The target is a bacterial IS200/IS605 family transposase.

Target sequence: MEYTSKNHSKFLLMAHLIFVCKYRKPLLVALGNDVKSLISSIAKKYSFKIIEMEVDKDHIHLLLSYEPKMSILEVVRLLKQITTYHLWKERTFWSDGYFACSVGNASKEIIQAYIQNQG

Starting binder, an 84-residue minibinder: SDDELDELEKRLFDLHEEMSEKYGLKNSQGIGIFFKPSNFKVEIYVPDSLSKAARKDIEDRFAEVLKDVDNATVKIIPVKVSSQ

Structure prediction before any mutation:
């Protein structure tokens, strides 16, 4: 079910989020499907929807929508906290840095610039 | 402290939203934010159509949020947009 129509919510809030594995370790080669399943479960439990989810060896890119009562920071905090808790054996799973981008005509280029700028 | 970091994050993301609206980027071209709490690194990704004056304004506003944080960095990263 998509959030937003003009009848019962004010507007669609959408964002891209990127989380990177700690030290850019390629942890998602082995754990990618587990992480995707976990994020899907979180989205079902909370007030947001995953529109697109793309996994590479060391990062995950999400396109998601959420209701205005949540901020993108609250979504980031929720996702990082719950996935880290379930993947806690690694002690730290994600880099503490994270990227968010509003949806727009330049989003693809902005996201790619961030990925290339990752040190 | 965790509370101070949480409040700083909130201020950074509130400012990101404010700048997005001020310069008409929300629901148009887009604007990105990267934050790395461990070294207080902030990067703001903007389309390269955004004027240098606007980029400077954004940079100054983020620097003000971080003015009391030692070793913080702020960068405005203009991004070449292929539709230009």
């Amino acid at each position: 079910m998509e959030y937003t129509s003009k009848n019962h919510s004010k507007f669609l809030l959408m964002a891209h989020l990127i989380f990177v594995c700690k030290y850019r370790k390629p942890l998602l080669v082995a754990l990618g499907n587990d992480v995707k399943s976990l994020i899907s479960s979180i989205a079902k439990k909370y007030s947001f929807k995953i529109i697109e989810m793309e996994v590479d060896k060391d990062h995950i890119h999400l396109l998601l929508s959420y209701e205005p009562k949540m901020s993108i920071l609250e979504v980031v905090r929720l996702l990082k906290q719950i996935t880290t808790y379930h993947l806690w054996k690694e002690r730290t799973f994600w880099s503490d840095g994270y990227f968010a981008c509003s949806v727009g005509n330049a989003s693809k280029e902005i996201i790619q610039a961030y990925i290339q700028n990752q040190g | 402290s965790d509370d101070e970091l949480d409040e700083l994050e909130k201020r950074l993301f509130d400012l990101h939203e404010e700048m997005s609206e001020k310069y008409g980027l929300k629901n148009s071209q887009g604007i990105g934010i990267f934050f790395k709490p461990s070294n207080f690194k902030v990067e703001i990704y903007v389309p390269d159509s955004l004027s240098k004056a606007a980029r400077k304004d954004i940079e100054d506003r983020f620097a003000e949020v971080l003015k009391d944080v030692d070793n913080a960095t702020v960068k405005i990263i203009p991004v070449k947009v292929s539709s230009q």

Every structure and binding change here comes from a model's prediction, not from a measurement.

What's the effect of E9N, N27H and E43R on binding, with the starting binder as the baseline?

Result: Strongly negative, the model predicts. In the baseline, the binder's helical Glu9 forms a salt bridge with target Arg77 and a hydrogen bond with Tyr98, while its Glu43 bonds to target Asn117. Neutral asparagine cannot keep that salt bridge, but the design cannot be placed reliably, so the cause stays open.

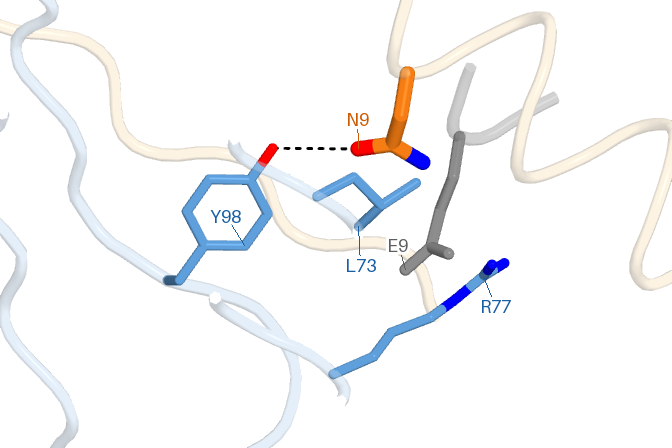
E9N near target Leu73, Arg77 and Tyr98, with the old side chain gray, the new one orange and target residues blue. Here and below, any dashes link polar atoms that lie close in one sampled model; the text follows the consensus of the predictions, so the two can differ.

Do I31S and F34L weaken the interaction?

Result: Yes, predicted binding falls sharply. Both sit in the binder's first strand. Ser31 loses isoleucine's backbone hydrogen bonds to target Ser102. Phe34 covered target Gly97, Tyr98, Phe99 and Tyr114, whereas leucine reaches only Tyr114. Both pairing and packing appear to suffer.

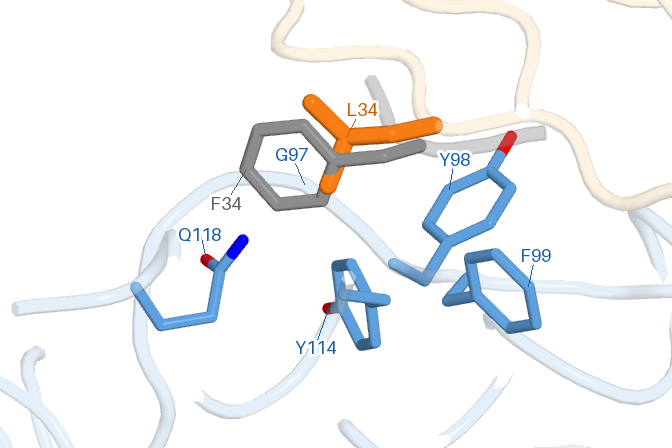
F34L beside target Gly97, Tyr98, Phe99 and Tyr114.

What would you expect E9D and F35Y to do?

Result: Probably weaken binding. The binder shifts, and its shorter Asp9 bonds to the backbone of target Ile72 and Leu73 while giving up the Arg77 salt bridge. Its Tyr35 loses phenylalanine's backbone pairing with target Tyr98, and its Asp6 ends up near the like charge of target Glu74.

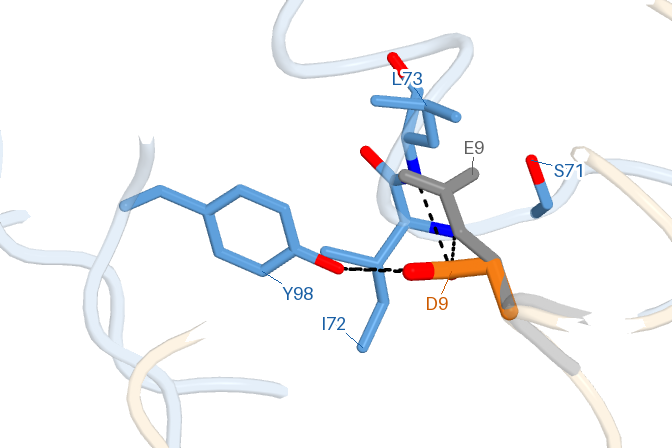
E9D with target Ser71, Ile72, Leu73 and Tyr98.

How do F13W, F34W and F35Y affect binding?

Result: Very negatively, according to the prediction. All three binder phenylalanines pack against target Tyr98, Phe13 from the helix and the others from the strand. Enlarging them together may crowd that patch, though the model settles on no trustworthy arrangement.

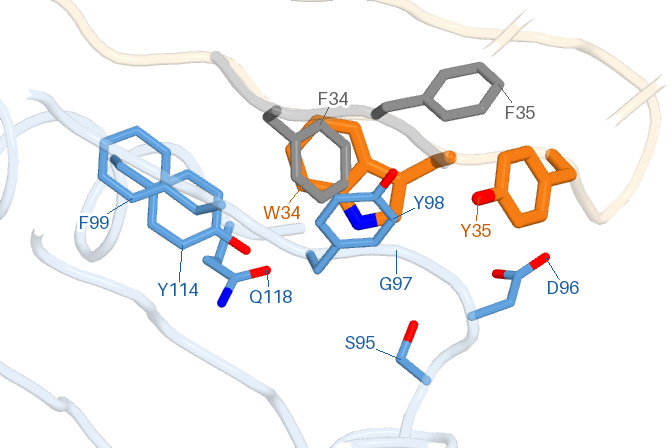
F34W and F35Y overlaid near target Gly97, Tyr98, Phe99 and Tyr114.

Is the interaction weaker with F13S, I33V and F35N?

Result: Yes, it is predicted to be much weaker. The binder docks differently: its Val33 pairs with target Tyr98, where Ile33 paired with Ala100, and its Asn35 moves from Tyr98 to Asp96. Its small, polar Ser13 no longer covers target Ile72 or Tyr98. Losing hydrophobic bulk may let the strand slip.

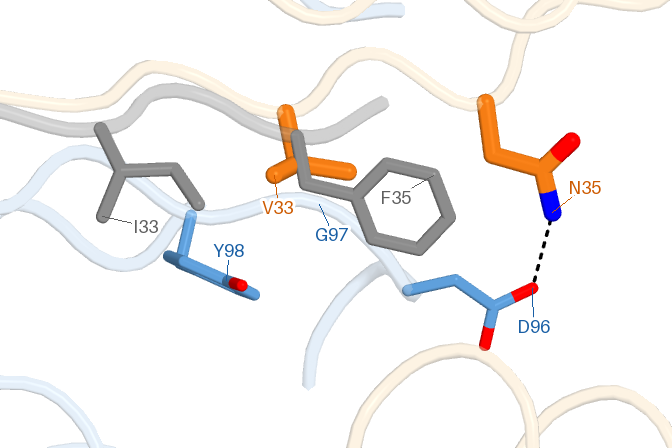
I33V and F35N with target Asp96, Gly97 and Tyr98.

What should F13I and I33V do to binding strength?

Result: Probably weaken it greatly. The binder's Phe13 rests on target Ile72, Leu73 and Tyr98, and its Ile33 on Ala100. No reliable complex emerges. Both replacements remain hydrophobic, which suggests that size and shape matter too.

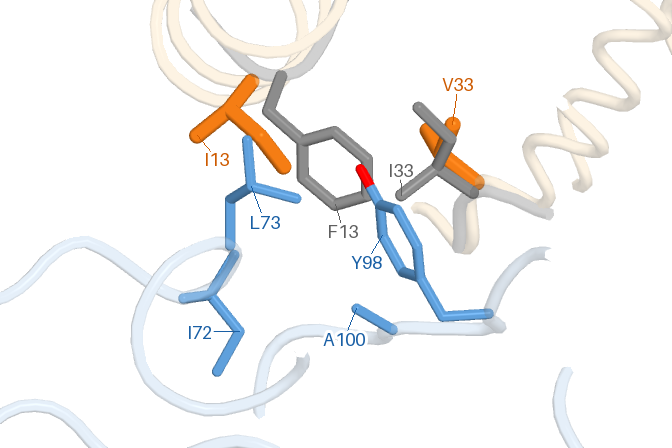
F13I and I33V near target Ile72, Leu73, Tyr98 and Ala100.

What's the effect of H16F, L25E and F40Y?

Result: Positive in the model, so all three enter the baseline. The binder's helical His16 had no stable contact, while phenylalanine packs against target Cys101, a suitable nonpolar partner. Binder positions 25 and 40 make no lasting contact before or after. Elsewhere, binder Pro47 gains packing with target Ala106, and Glu43 loses its bond to target Asn117. The gain cannot be assigned to one replacement.

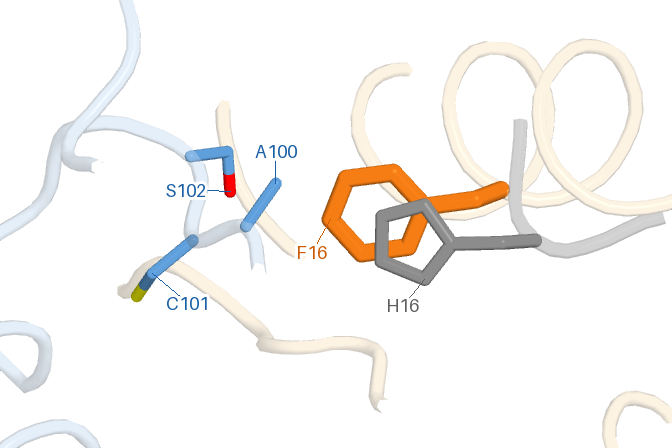
H16F beside target Ala100, Cys101 and Ser102.

Do E9D, S20L and I31K weaken binding relative to this baseline?

Result: Yes, the predicted loss is large. The design shortens the binder's acidic partner for target Arg77 and puts extra bulk and a charge at two positions beside target Ser102. Any of these could interfere, and the modelled complex is too uncertain to say which.

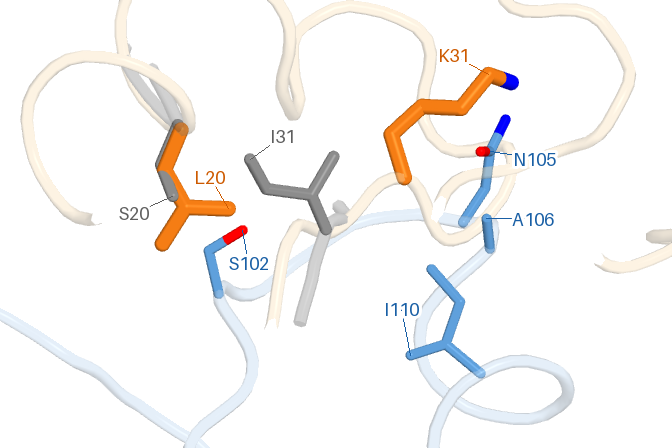
I31K and S20L overlaid near target Ser102, Asn105, Ala106 and Ile110.

What would you expect from Q29H and F34W?

Result: Probably far weaker binding. The binder's loop residue Gln29 made backbone hydrogen bonds with target Asn105 and Ala106, which histidine loses. Its Trp34 keeps target Gly97 and Tyr114 but leaves Tyr98 and Phe99, so the larger ring touches less of the patch.

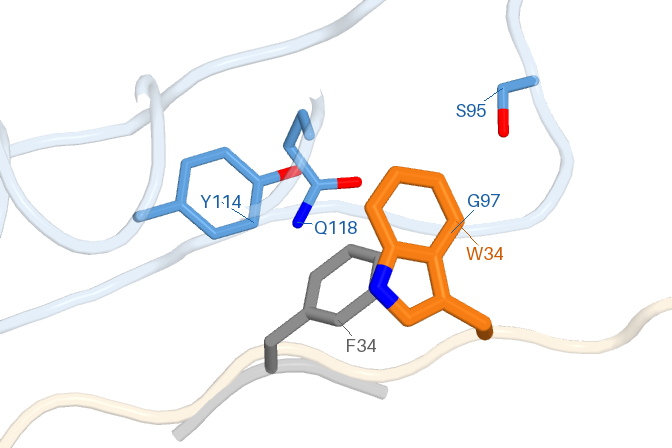
F34W with target Ser95, Gly97, Tyr114 and Gln118.

What effect do F16Y and Y45Q have?

Result: A strongly negative one is predicted. Tyr45, in the binder's second strand, packed against target Phe99, Ile110, Ala113 and Tyr114 and bonded to Asn117. Glutamine, with no ring, keeps only Phe99 and Ile110. Binder Tyr16 leaves target Cys101 and bonds to Ser102, while the binder shifts and its loop loses its bonds to target Asn105 and Ala106.

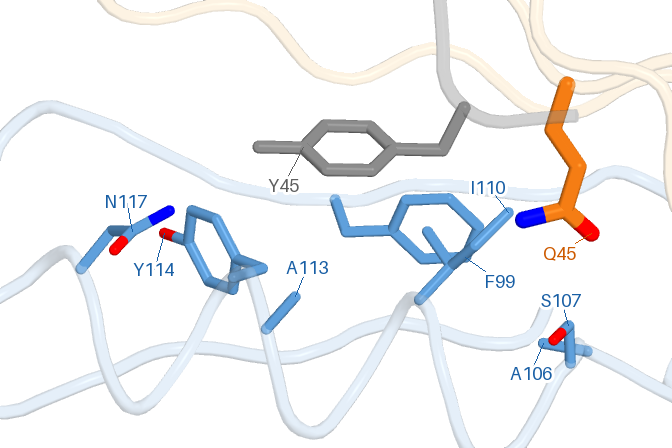
Y45Q among target Phe99, Ile110, Ala113, Tyr114 and Asn117.

Do E17D and V81I loosen the interaction?

Result: Yes, the model expects weaker binding. The binder's helical Glu17 only grazed the target, and aspartate makes no stable contact. Its Ile81 packs on target Ala106 and Glu109 just as valine did. The contacts don't explain the decline.

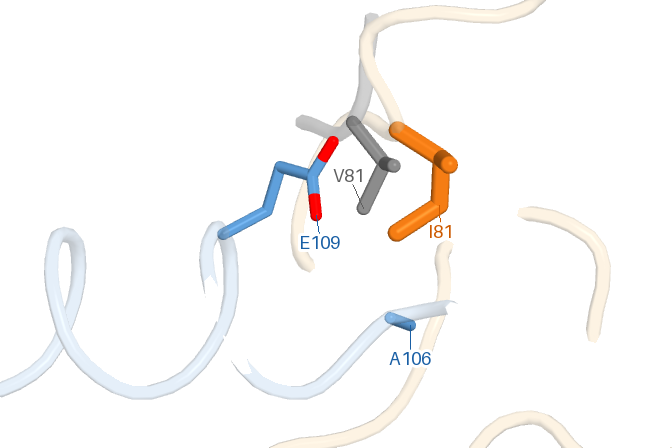
V81I beside target Ala106 and Glu109.

What are D6T, F16H and F34T likely to do?

Result: Probably weaken binding considerably. Binder Thr6 reduces a salt bridge with target Arg77 to a hydrogen bond, while binder His16 still touches target Cys101. The clearest local loss is at binder position 34, where small, polar threonine keeps none of the ring's packing.

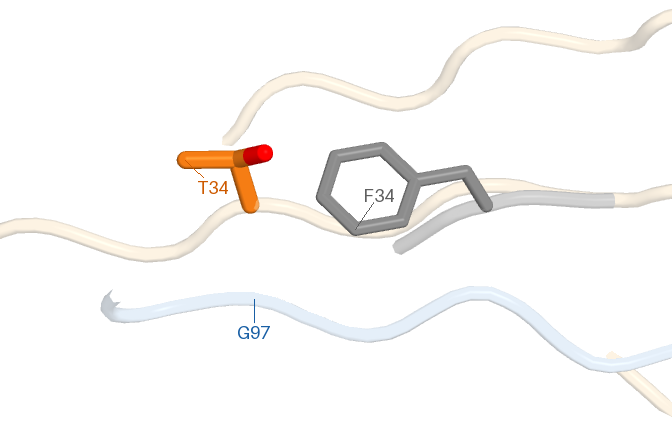
F34T near target Gly97.

What's the effect of Q29F, I31M and P47G?

Result: Strongly negative, as modelled, with no dependable placement. The binder's Gln29 and Ile31 hold target Asn105, Ala106 and Ser102 through the backbone, and its Pro47 packs on Ala106. New side chains could disturb that geometry, and glycine removes proline's rigidity.

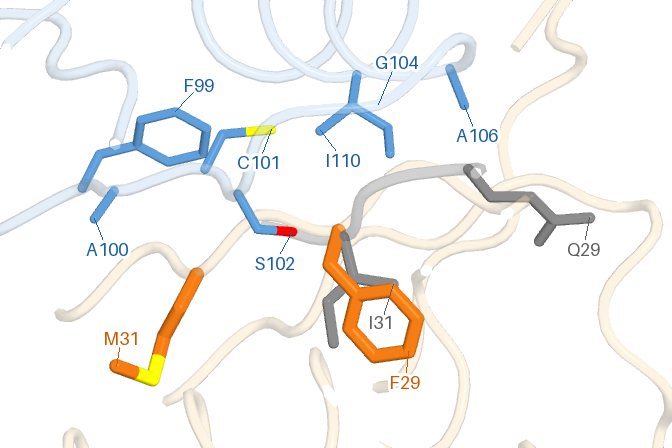
Q29F and I31M overlaid near target Cys101, Ser102, Ala106 and Ile110.

Do E9H, Q29R and P47K weaken the interaction?

Result: Yes, severely in the prediction. Binder His9 still packs on target Leu73 and Tyr98 but has no negative charge for Arg77. The binder shifts, its Arg29 loses the backbone bonds to target Asn105 and Ala106, and its Lys47 loses proline's contact with Ala106.

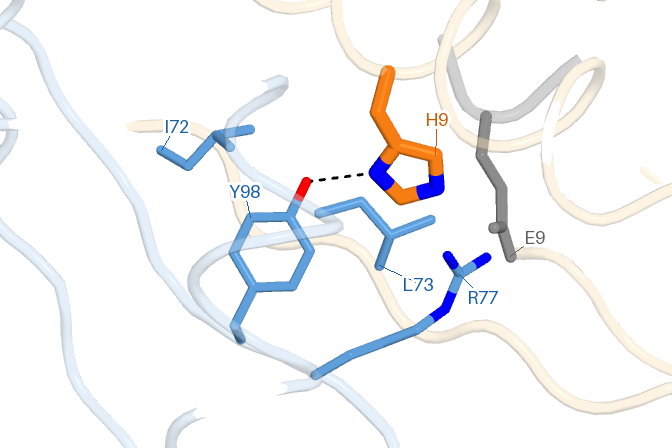
E9H with target Ile72, Leu73, Arg77 and Tyr98.

What would you expect of I31T, F35Y and I77Q?

Result: Probably much weaker binding. Binder positions 31 and 35 pair with target Ser102 and Tyr98, while binder Ile77 only brushes target Asn117. Each replacement adds polarity to a strand, perhaps unsettling the binder's sheet, but there is no credible complex to inspect.

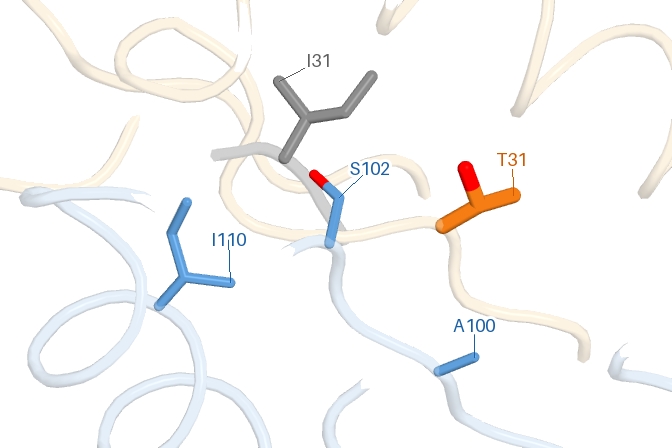
I31T overlaid near target Ala100, Ser102 and Ile110.

How do E9D and I33P affect binding?

Result: Very negatively, the model says, and it cannot dock the design with confidence. Proline lacks a backbone NH, so it would likely disrupt the pairing of binder position 33 with target Ala100. The shorter binder Asp9 may also struggle to reach target Arg77.

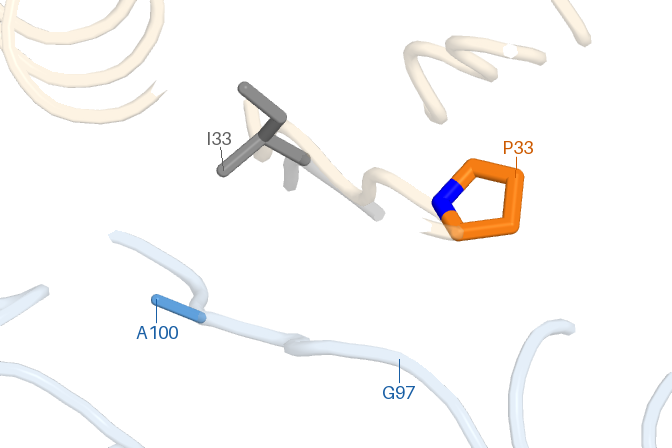
I33P overlaid near target Gly97 and Ala100.

Do F35L and K36E weaken the interaction?

Result: No, it is predicted to tighten, and both join the baseline. Binder Leu35 keeps the backbone pairing with target Tyr98 and adds packing that Phe35 lacked in the preceding baseline. Binder Glu36 touches target Asp96, as lysine did, and adds Gly97. Binder Phe13 gains target Ala100, although binder Asp6 loses its salt bridge. Better packing may explain the gain, since an acid beside target Asp96 offers no obvious charge benefit.

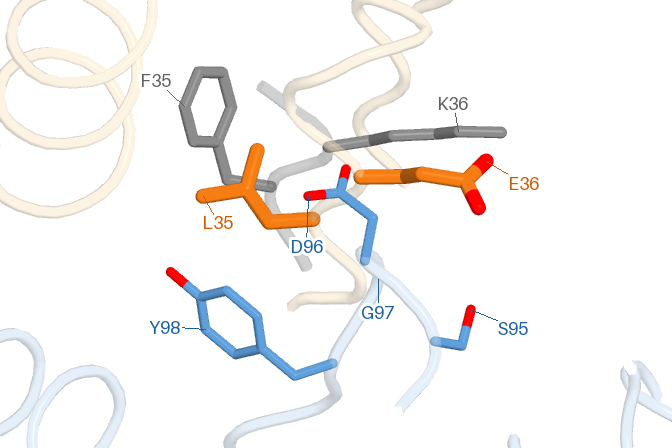
F35L and K36E with target Ser95, Asp96, Gly97 and Tyr98.

What should E9V and G32A do to this baseline?

Result: Probably weaken binding a great deal. Valine cannot make binder Glu9's polar contacts with target Arg77 and Tyr98. Binder Gly32 lies by target Phe99, Ala100 and Cys101, where even a methyl group might crowd the strands. Without a reliable complex, both explanations are tentative.

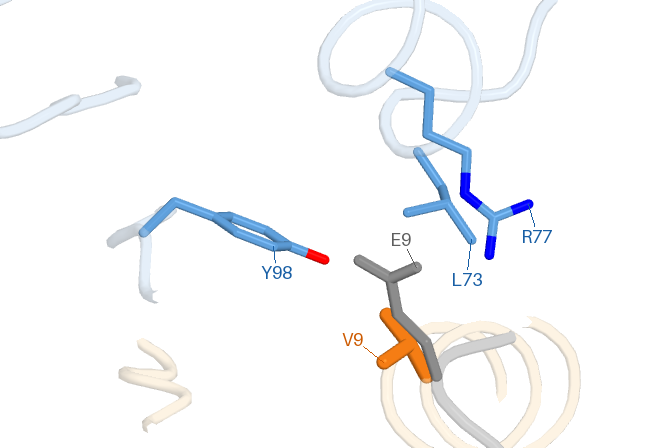
E9V overlaid near target Leu73, Arg77 and Tyr98.

What's the effect of F34W, E36S and P37N?

Result: Strongly negative by prediction, with the binder's placement unresolved. The design enlarges the binder's ring beside target Tyr98 and Tyr114 and changes two residues that pack on target Asp96. Every design containing Trp34 fares poorly, though always alongside other replacements.

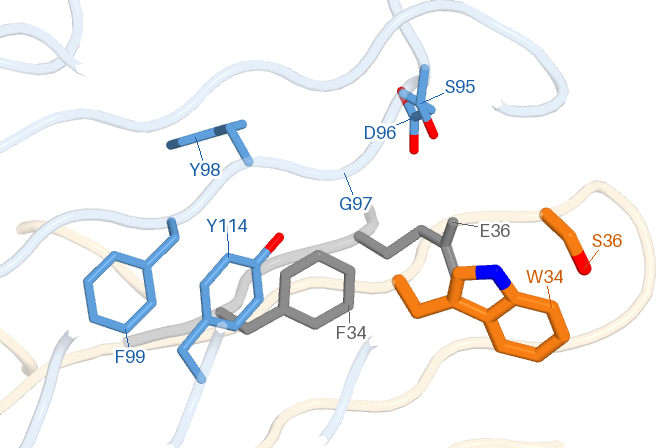
F34W and E36S overlaid near target Asp96, Gly97, Tyr98 and Tyr114.

The best design carries H16F, L25E, F40Y, F35L and K36E. It has a confidently modelled interface and is predicted to bind far better than the starting binder.

Final sequence: SDDELDELEKRLFDLFEEMSEKYGEKNSQGIGIFLEPSNYKVEIYVPDSLSKAARKDIEDRFAEVLKDVDNATVKIIPVKVSSQ

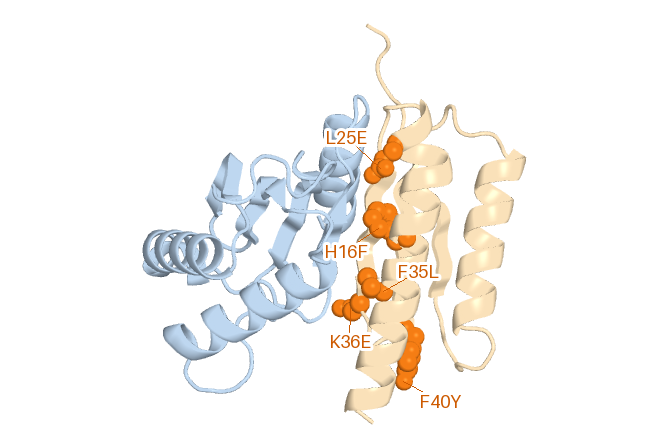
The final complex, with the target pale blue, the binder pale orange and side chains that differ from the start as orange spheres.

The predictions favor a binder strand that pairs through Ile31, Ile33 and Leu35 with target Ser102, Ala100 and Tyr98, extended by backbone bonds from binder Ser28 and Gln29 to target Asn105 and Ala106. Around it, they favor close hydrophobic packing: binder Phe13 on target Ile72, Leu73 and Tyr98, binder Phe34 between target Tyr98 and Tyr114, and binder Tyr45 and Val79 against the target helix bearing Ile110 and Ala113. Binder Glu9 supplies a long acidic side chain for target Arg77, and the ring hydroxyl of binder Tyr45 suits target Asn117.

The predictions disfavor designs that resize the rings at binder positions 13 and 34, remove the ring at 45, shorten or neutralize Glu9, replace Gln29, or put proline or polar residues at the strand's pairing positions. These replacements all come in combinations, so each preference remains an inference.